# Substitutions in a nanobody against NEQ009

The target is NEQ009: MKEIEQVIEEFNRLHKANCKLLEIKDDTIIVLFSGHICFTCGTYDYFEDLAVLLSEKLNKQYGVEKYEQLNGDYIVYYKPKEKIKQTKRDIKVIFFQI

The starting nanobody is: QVQLVESGGGLVQAGGSLKVSCAASGRTFDLSVVAWFRQAPGKEREFVSGIIFQALLVYADSVKGRFTISRDNTKNTVSLQMDSLKPEDTAVYYCAAALEFSQYYYDPEEYDYWGQGTQVTVSS

Here is the predicted structure of the unmutated complex.
Amino acid sequence: MKEIEQVIEEFNRLHKANCKLLEIKDDTIIVLFSGHICFTCGTYDYFEDLAVLLSEKLNKQYGVEKYEQLNGDYIVYYKPKEKIKQTKRDIKVIFFQI
Amino acid sequence: QVQLVESGGGLVQAGGSLKVSCAASGRTFDLSVVAWFRQAPGKEREFVSGIIFQALLVYADSVKGRFTISRDNTKNTVSLQMDSLKPEDTAVYYCAAALEFSQYYYDPEEYDYWGQGTQVTVSS
Repeated sequence: MKEIEQVIEEFNRLHKANCKLLEIKDDTIIVLFSGHICFTCGTYDYFEDLAVLLSEKLNKQYGVEKYEQLNGDYIVYYKPKEKIKQTKRDIKVIFFQI
Repeated sequence: QVQLVESGGGLVQAGGSLKVSCAASGRTFDLSVVAWFRQAPGKEREFVSGIIFQALLVYADSVKGRFTISRDNTKNTVSLQMDSLKPEDTAVYYCAAALEFSQYYYDPEEYDYWGQGTQVTVSS
């Protein structure tokens, strides 16, 4: 909890953002993304940047499981990568890129 | 499971105020959204206001600035303070709750639990 809030505060300083921890449920970290970072072509890159910072702080690989929109904001769900299920779409993309 | 019971409905004159409350019982810590819907005669249920992840407040455009949603964790209660009431606000007000958040939070089909409703009547 406190370590995760510290990572989010660091992210906010780095990107002049206003992200907020909403909830930790099981292995899922749920974060509100708001402000200018939600209105750019690079919005998803910001989600991944926080995943990197979380991974470094918690010494465990986290990824973006999913995200949903809320009135111009985003609610982003982070899970340990080993708990994020691979989909048919992901498998097809891998095959086409080899 | 979760049970929702509304209270506080009644008759009020236009321009008046009324507070409706939703008492939740059961496994309420699992709920991601608690919201108010309303249904006027001959119309579909419409979203009024909600609390998402016990922190984020959302309002339908038609009630912004007039209605205030709030939560009291010690009583497991979500309340809707309705000010500057109009005859158009006349409806049955329903409390609803969802286990998971959806970006389509205004859609009644996204909600898992419903209360019985409380009648709000605004006379001109």

All structures and outcomes here are computed, by predicting each complex and evaluating its interface, and none is measured. Numbering runs sequentially along each chain, following no antibody scheme, and residues belong to the nanobody unless marked as the target's.

The nanobody sits on the target's β-strands. In CDR2, I52, F53 and L56 cover a hydrophobic patch of target L22, I30, L32, L70 and I75. In CDR3, F101 lies against target E68, L70 and I75, while Q103 hydrogen-bonds to target E68 and Q69. Y105 rests on target L70 and hydrogen-bonds to target N71. Each design is built on and compared with the best so far, called the reference.

## L56F+V58I+L99Q+F101V

This design is predicted to bind far worse than the start. L56 and F101 normally press on the hydrophobic patch, while V58 and L99 only graze the target. The variant has no reliable pose, and no single substitution can be blamed.

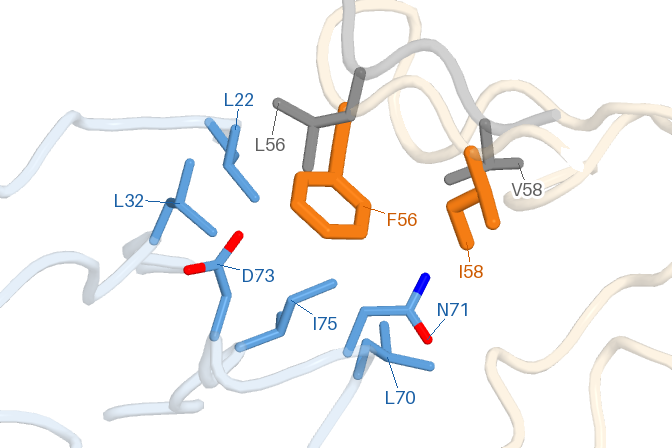
L56F and V58I near target L22, L32, L70 and N71, with old side chains gray, new ones orange and target residues blue. Each close-up shows one of several predicted models, with close polar atoms joined by dashes; the text goes by what most predictions agree on, which may be fewer bonds.

## Q54K+A55S

Computed binding goes up with Q54K+A55S, and both enter the reference. Q54 has no lasting contact, whereas lysine forms a salt bridge with target E23, a plausible source of the gain. Position 55 shifts from brushing target K20 to brushing target L22. Elsewhere, S32 gains a hydrogen bond to target K25, and F53 reaches target Y77.

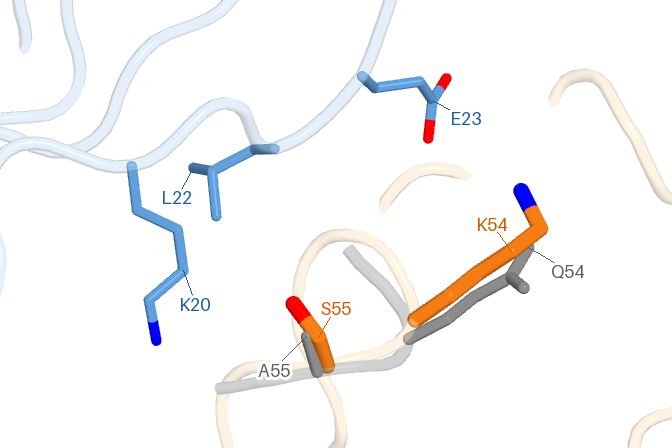
Q54K and A55S with target K20, L22 and E23.

## F101L

F101L comes out far behind in the prediction. Leucine keeps the packing on target I75 but not on target E68 or L70. The K54 salt bridge also disappears, as do contacts of L56 with target L70 and L99 with target K25, suggesting a disturbance well beyond the substituted site.

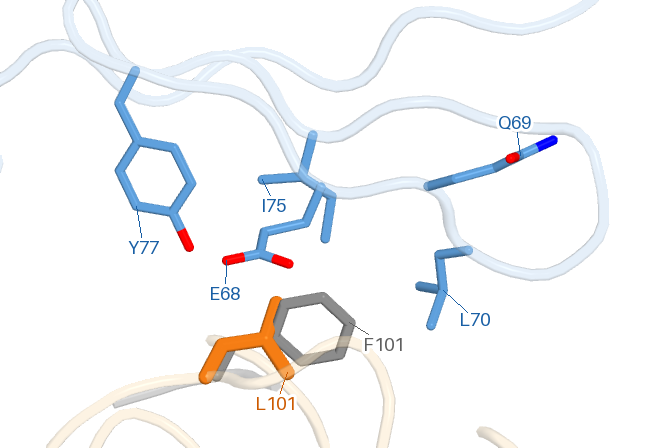
F101L beside target E68, L70 and I75.

## F29E+L31I+V34M+F53H

Together these are predicted to bind better, and all four are carried forward. H53 keeps phenylalanine's packing on target L22, I30, I75 and Y77, and adds hydrogen bonds to target E23 and Y77. S55 now bonds to the backbone of target L22.

A polar ring plausibly suits this border between hydrophobic and polar surface. The three CDR1 positions make little or no contact, but their share of the gain cannot be separated.

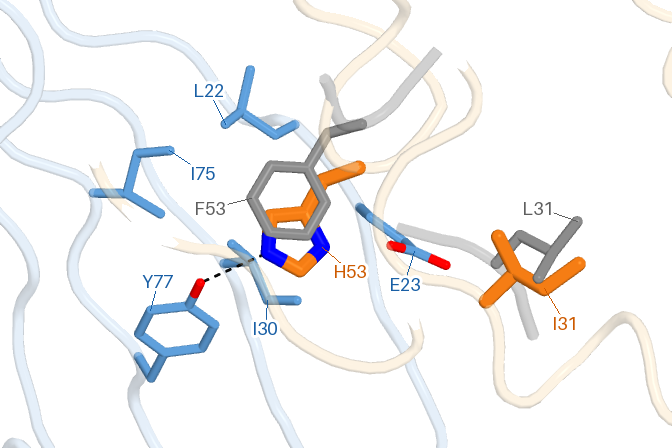
F53H and L31I with target L22, E23, I30, I75 and Y77.

## E100Q

E100Q is predicted to be neutral and is not kept. Neither side chain steadily touches the target, so the negative charge at this CDR3 position seems to matter little.

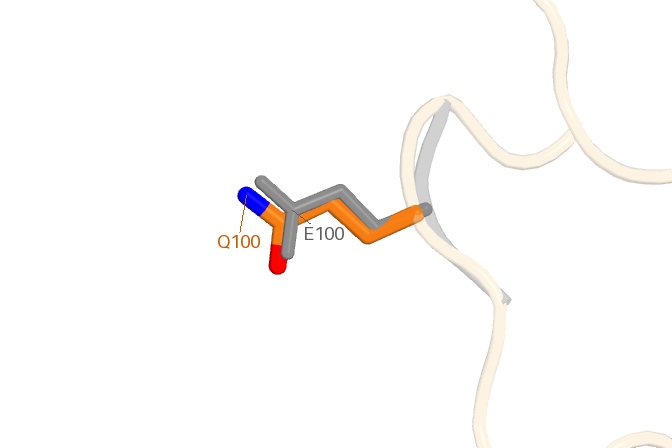
E100Q, with no target residue near enough to draw.

## S55T+F101K+Q103L+Y105W

This combination is far inferior by the score and yields no trustworthy pose. It alters the serine bonded to target L22 and three CDR3 residues lying along target E68 to N71. Burying a charged lysine against hydrophobic side chains is one possible cost.

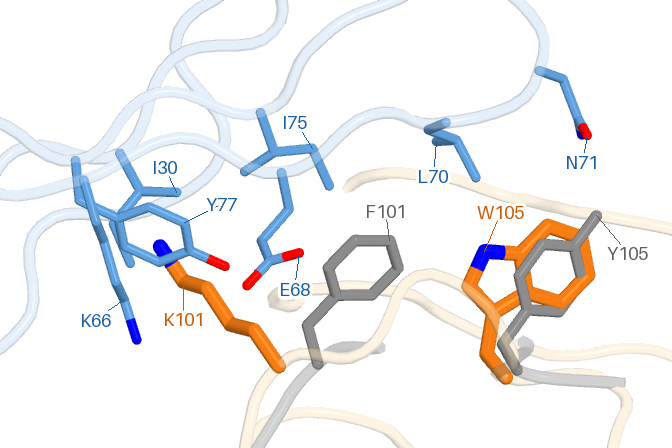
F101K and Y105W laid onto the reference pose, near target E68, L70, N71 and I75.

## H53N

Computed binding drops sharply with H53N, and the nanobody can no longer be placed with confidence. Asparagine can hydrogen-bond but lacks the ring that lies against target L22, I30, I75 and Y77. Polarity alone appears insufficient here.

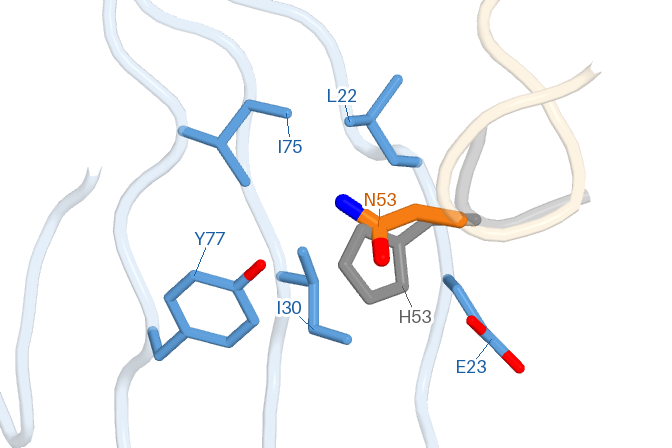
H53N laid onto the reference pose, among target L22, E23, I30, I75 and Y77.

## I52Y+S55P

The pair is predicted to be strongly deleterious, leaving the pose uncertain. Tyrosine may be too bulky where I52 meets target L70. Proline removes the hydroxyl beside the backbone of target L22 and may also distort CDR2.

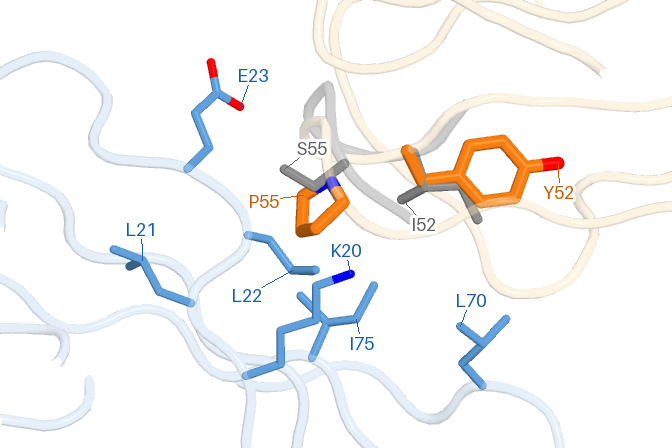
I52Y and S55P laid onto the reference pose, near target L22 and L70.

## E29S+H53F

E29S+H53F is predicted to bind much worse. Position 29 skims target K25 either way. Phenylalanine retains the ring packing but cannot hydrogen-bond to target E23 or Y77, and S55 loses its hold on target L22. This points to histidine's ring nitrogens as important, although H53F is not tested alone.

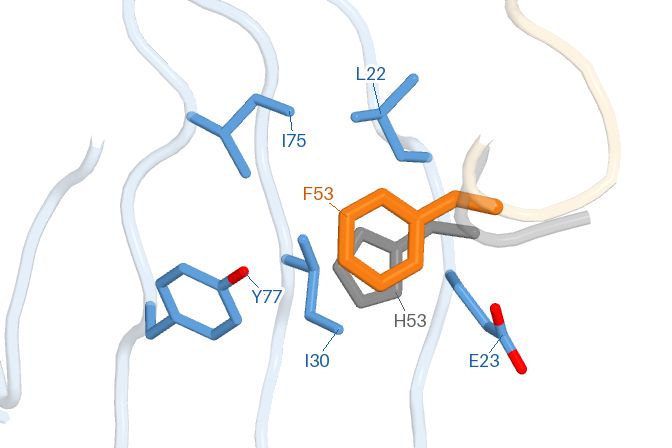
H53F among target L22, E23, I30, I75 and Y77.

## I31L+V33P+H53F+E110A

This design falls far behind in the prediction, with no dependable pose. Of the replaced residues, only H53 has substantial target contacts. Losing its hydrogen bonds probably hurts, and proline could also reshape CDR1.

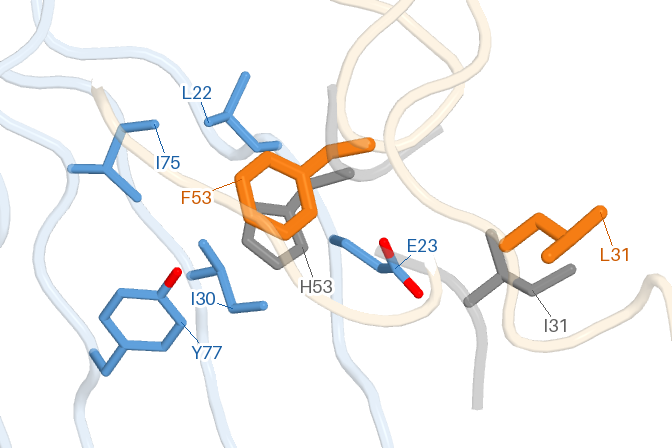
H53F and I31L with target L22, E23 and Y77.

## D30R+S32I+S55I+L56M

Computed binding goes down steeply, and no convincing pose emerges. The isoleucines replace serines that hydrogen-bond to target K25 and L22, which may be costly. Methionine also changes a side chain on the hydrophobic patch, and arginine brings positive charge near target K25.

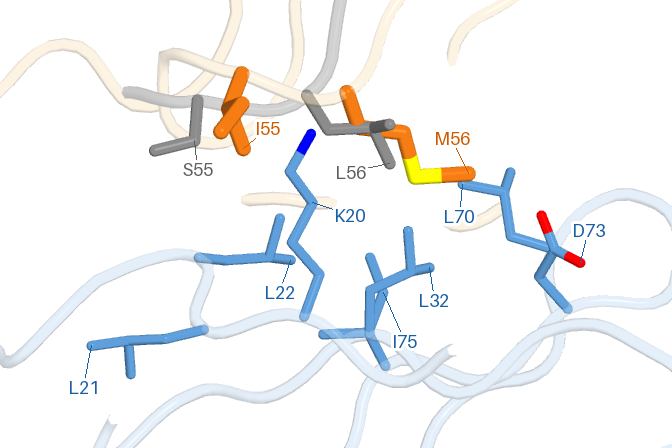
L56M and S55I near target L22, L32 and L70.

## K54N+F101V

K54N+F101V comes out about level in the prediction, so the reference stands. N54 trades the salt bridge for a hydrogen bond to target E23, V101 only grazes the surface that phenylalanine covers, and I31 gains a backbone hydrogen bond to target K25. The contacts do not explain why valine is tolerated here when F101L fares so badly.

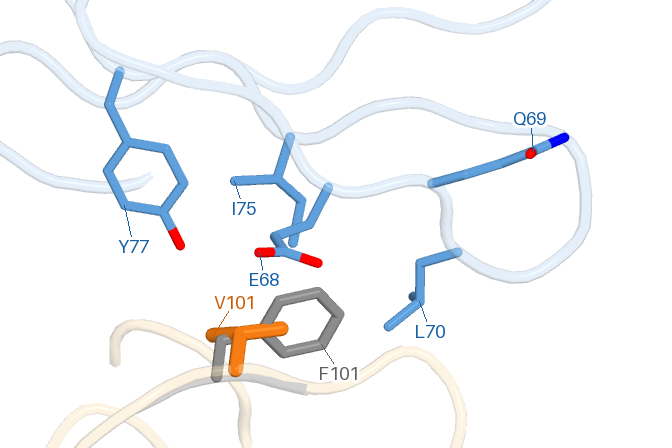
F101V beside target E68, L70, I75 and Y77.

## L56G+Y105S

Shortening both side chains is predicted to be highly deleterious. Glycine gives up leucine's packing on target L22, L32 and L70, and serine loses tyrosine's contacts with target L70 and N71. New packing by I52 and V58 apparently cannot make up for the lost hydrophobic cover.

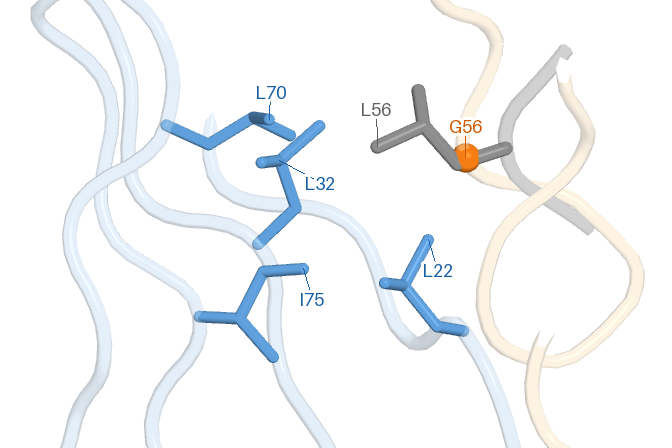
L56G with target L22, L32, L70 and I75.

## E29R+S55D

This design is inferior by the score. R29 only brushes target K25 and D26. D55 gains a salt bridge with target K20 but loses serine's hydrogen bond to the backbone of target L22. A new charge pair, it seems, need not repay the bond it displaces.

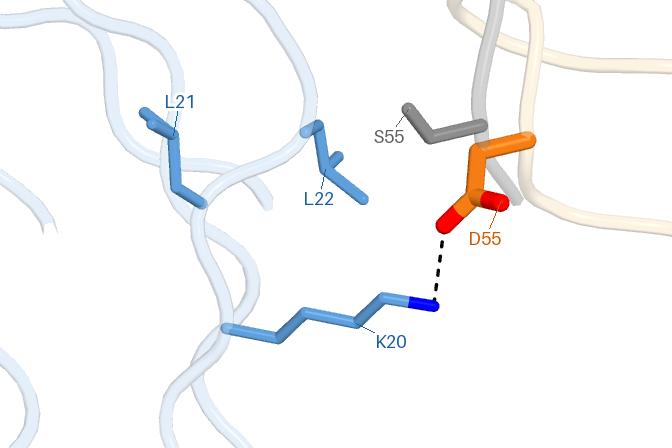
S55D beside target K20, L21 and L22.

## K54Y

K54Y is predicted to bind worse. Tyrosine still leans on target E23 but cannot form the salt bridge, and S55 loses its bond to the backbone of target L22. Packing alone appears a poor replacement for these polar contacts.

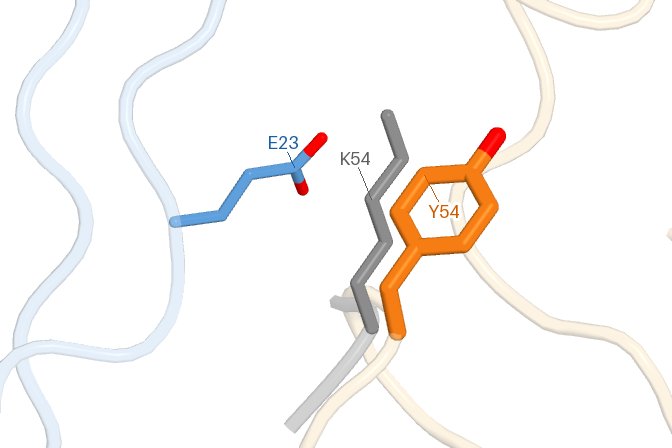
K54Y beside target E23.

## I52L+S55T+F101L+Y105H

The prediction puts this design far behind. T55 preserves serine's contacts, but L52, L101 and H105 all loosen from target L70, as does L56. The hydrogen bond to target N71 goes too. Thinner packing across this side of the patch is the likely cause.

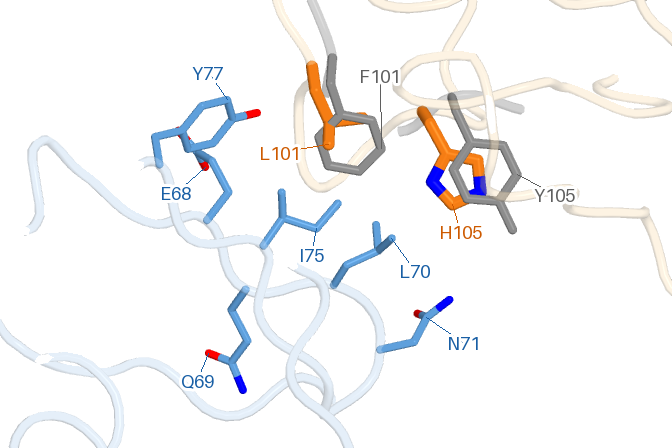
F101L and Y105H with target E68, L70, N71 and I75.

## I31P+K54R

Computed binding is essentially unchanged, and neither substitution is kept. Arginine maintains the packing and salt bridge with target E23, suggesting that either positive residue serves. Proline, like isoleucine, hardly meets target K25. D30 now rests on target K25 but also sits near the like charge of target E23.

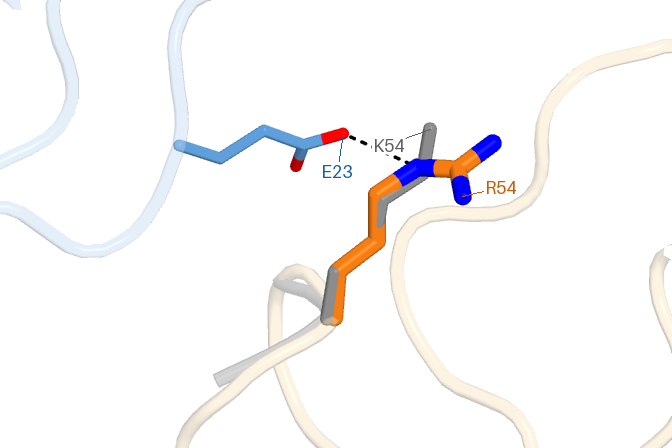
K54R beside target E23.

## S55Y

S55Y is far inferior by the score. Serine nestles against target L22 and bonds to its backbone, whereas tyrosine makes only glancing contact. K54 also stops packing on target E23. The large ring probably does not fit this close approach to the strand.

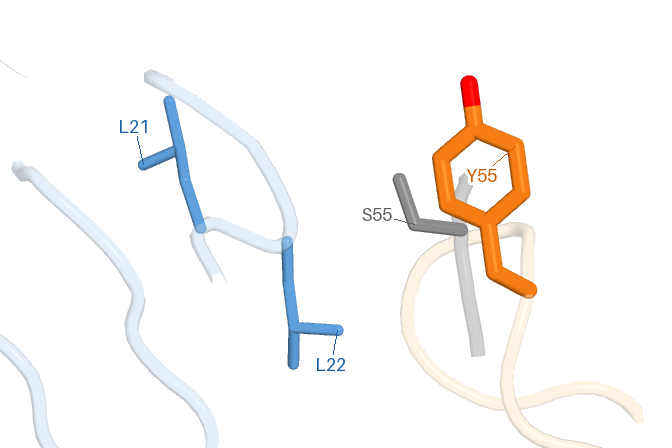
S55Y beside target L21 and L22.

## V33I

V33I comes out ahead in the prediction and joins the reference. Neither residue makes lasting target contact, and the design actually loses the packing of I52 and L56 on target L70 and the Y105 bond to target N71. The contacts do not explain the gain, though an indirect effect on loop shape is possible.

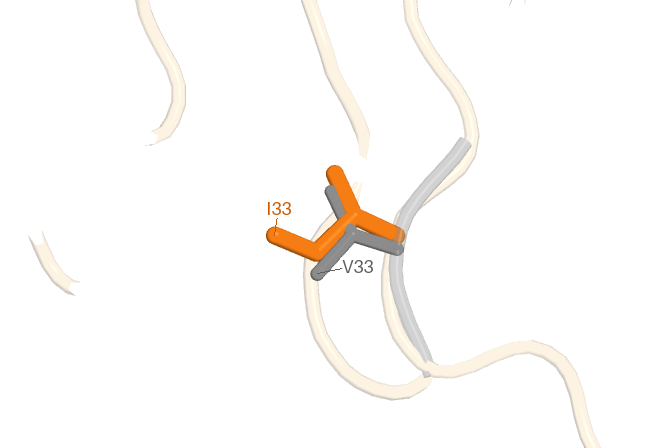
V33I, with no target residue near enough to draw.

## The final design and what the target wants

The best design overall is: QVQLVESGGGLVQAGGSLKVSCAASGRTEDISIMAWFRQAPGKEREFVSGIIHKSLLVYADSVKGRFTISRDNTKNTVSLQMDSLKPEDTAVYYCAAALEFSQYYYDPEEYDYWGQGTQVTVSS

It carries F29E+L31I+V33I+V34M+F53H+Q54K+A55S and is predicted to bind far better than the start, with a confidently modelled interface.

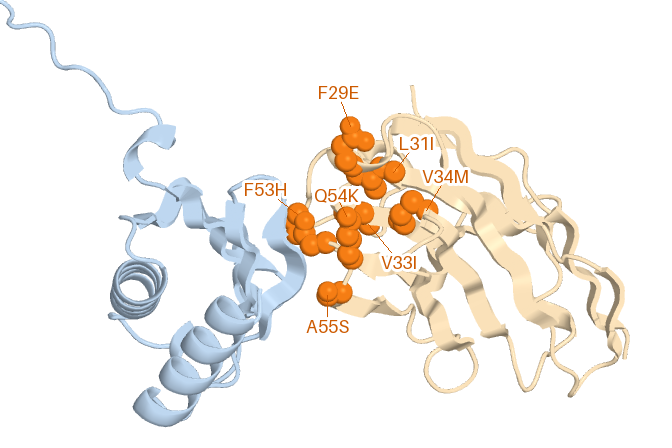
The final complex, with the target pale blue, the nanobody pale orange and side chains that differ from the start as orange spheres.

The predictions favor a CDR2 that combines packing with polar contacts. Position 53 does best as histidine, whose ring covers the hydrophobic patch while bonding to target E23 and Y77. Position 54 suits a partner for target E23, such as lysine or arginine, with asparagine tolerated in one combination. Position 55 favors a small serine that bonds to the backbone of target L22.

L56 on target L22 and L32, together with F101 and Y105 around target L70, completes the interface. The predictions disfavor asparagine at 53, tyrosine at 54 or 55, leucine at 101, and trimming 56 and 105 together. They also favor isoleucine at 33, so positions outside the contact surface deserve attention too.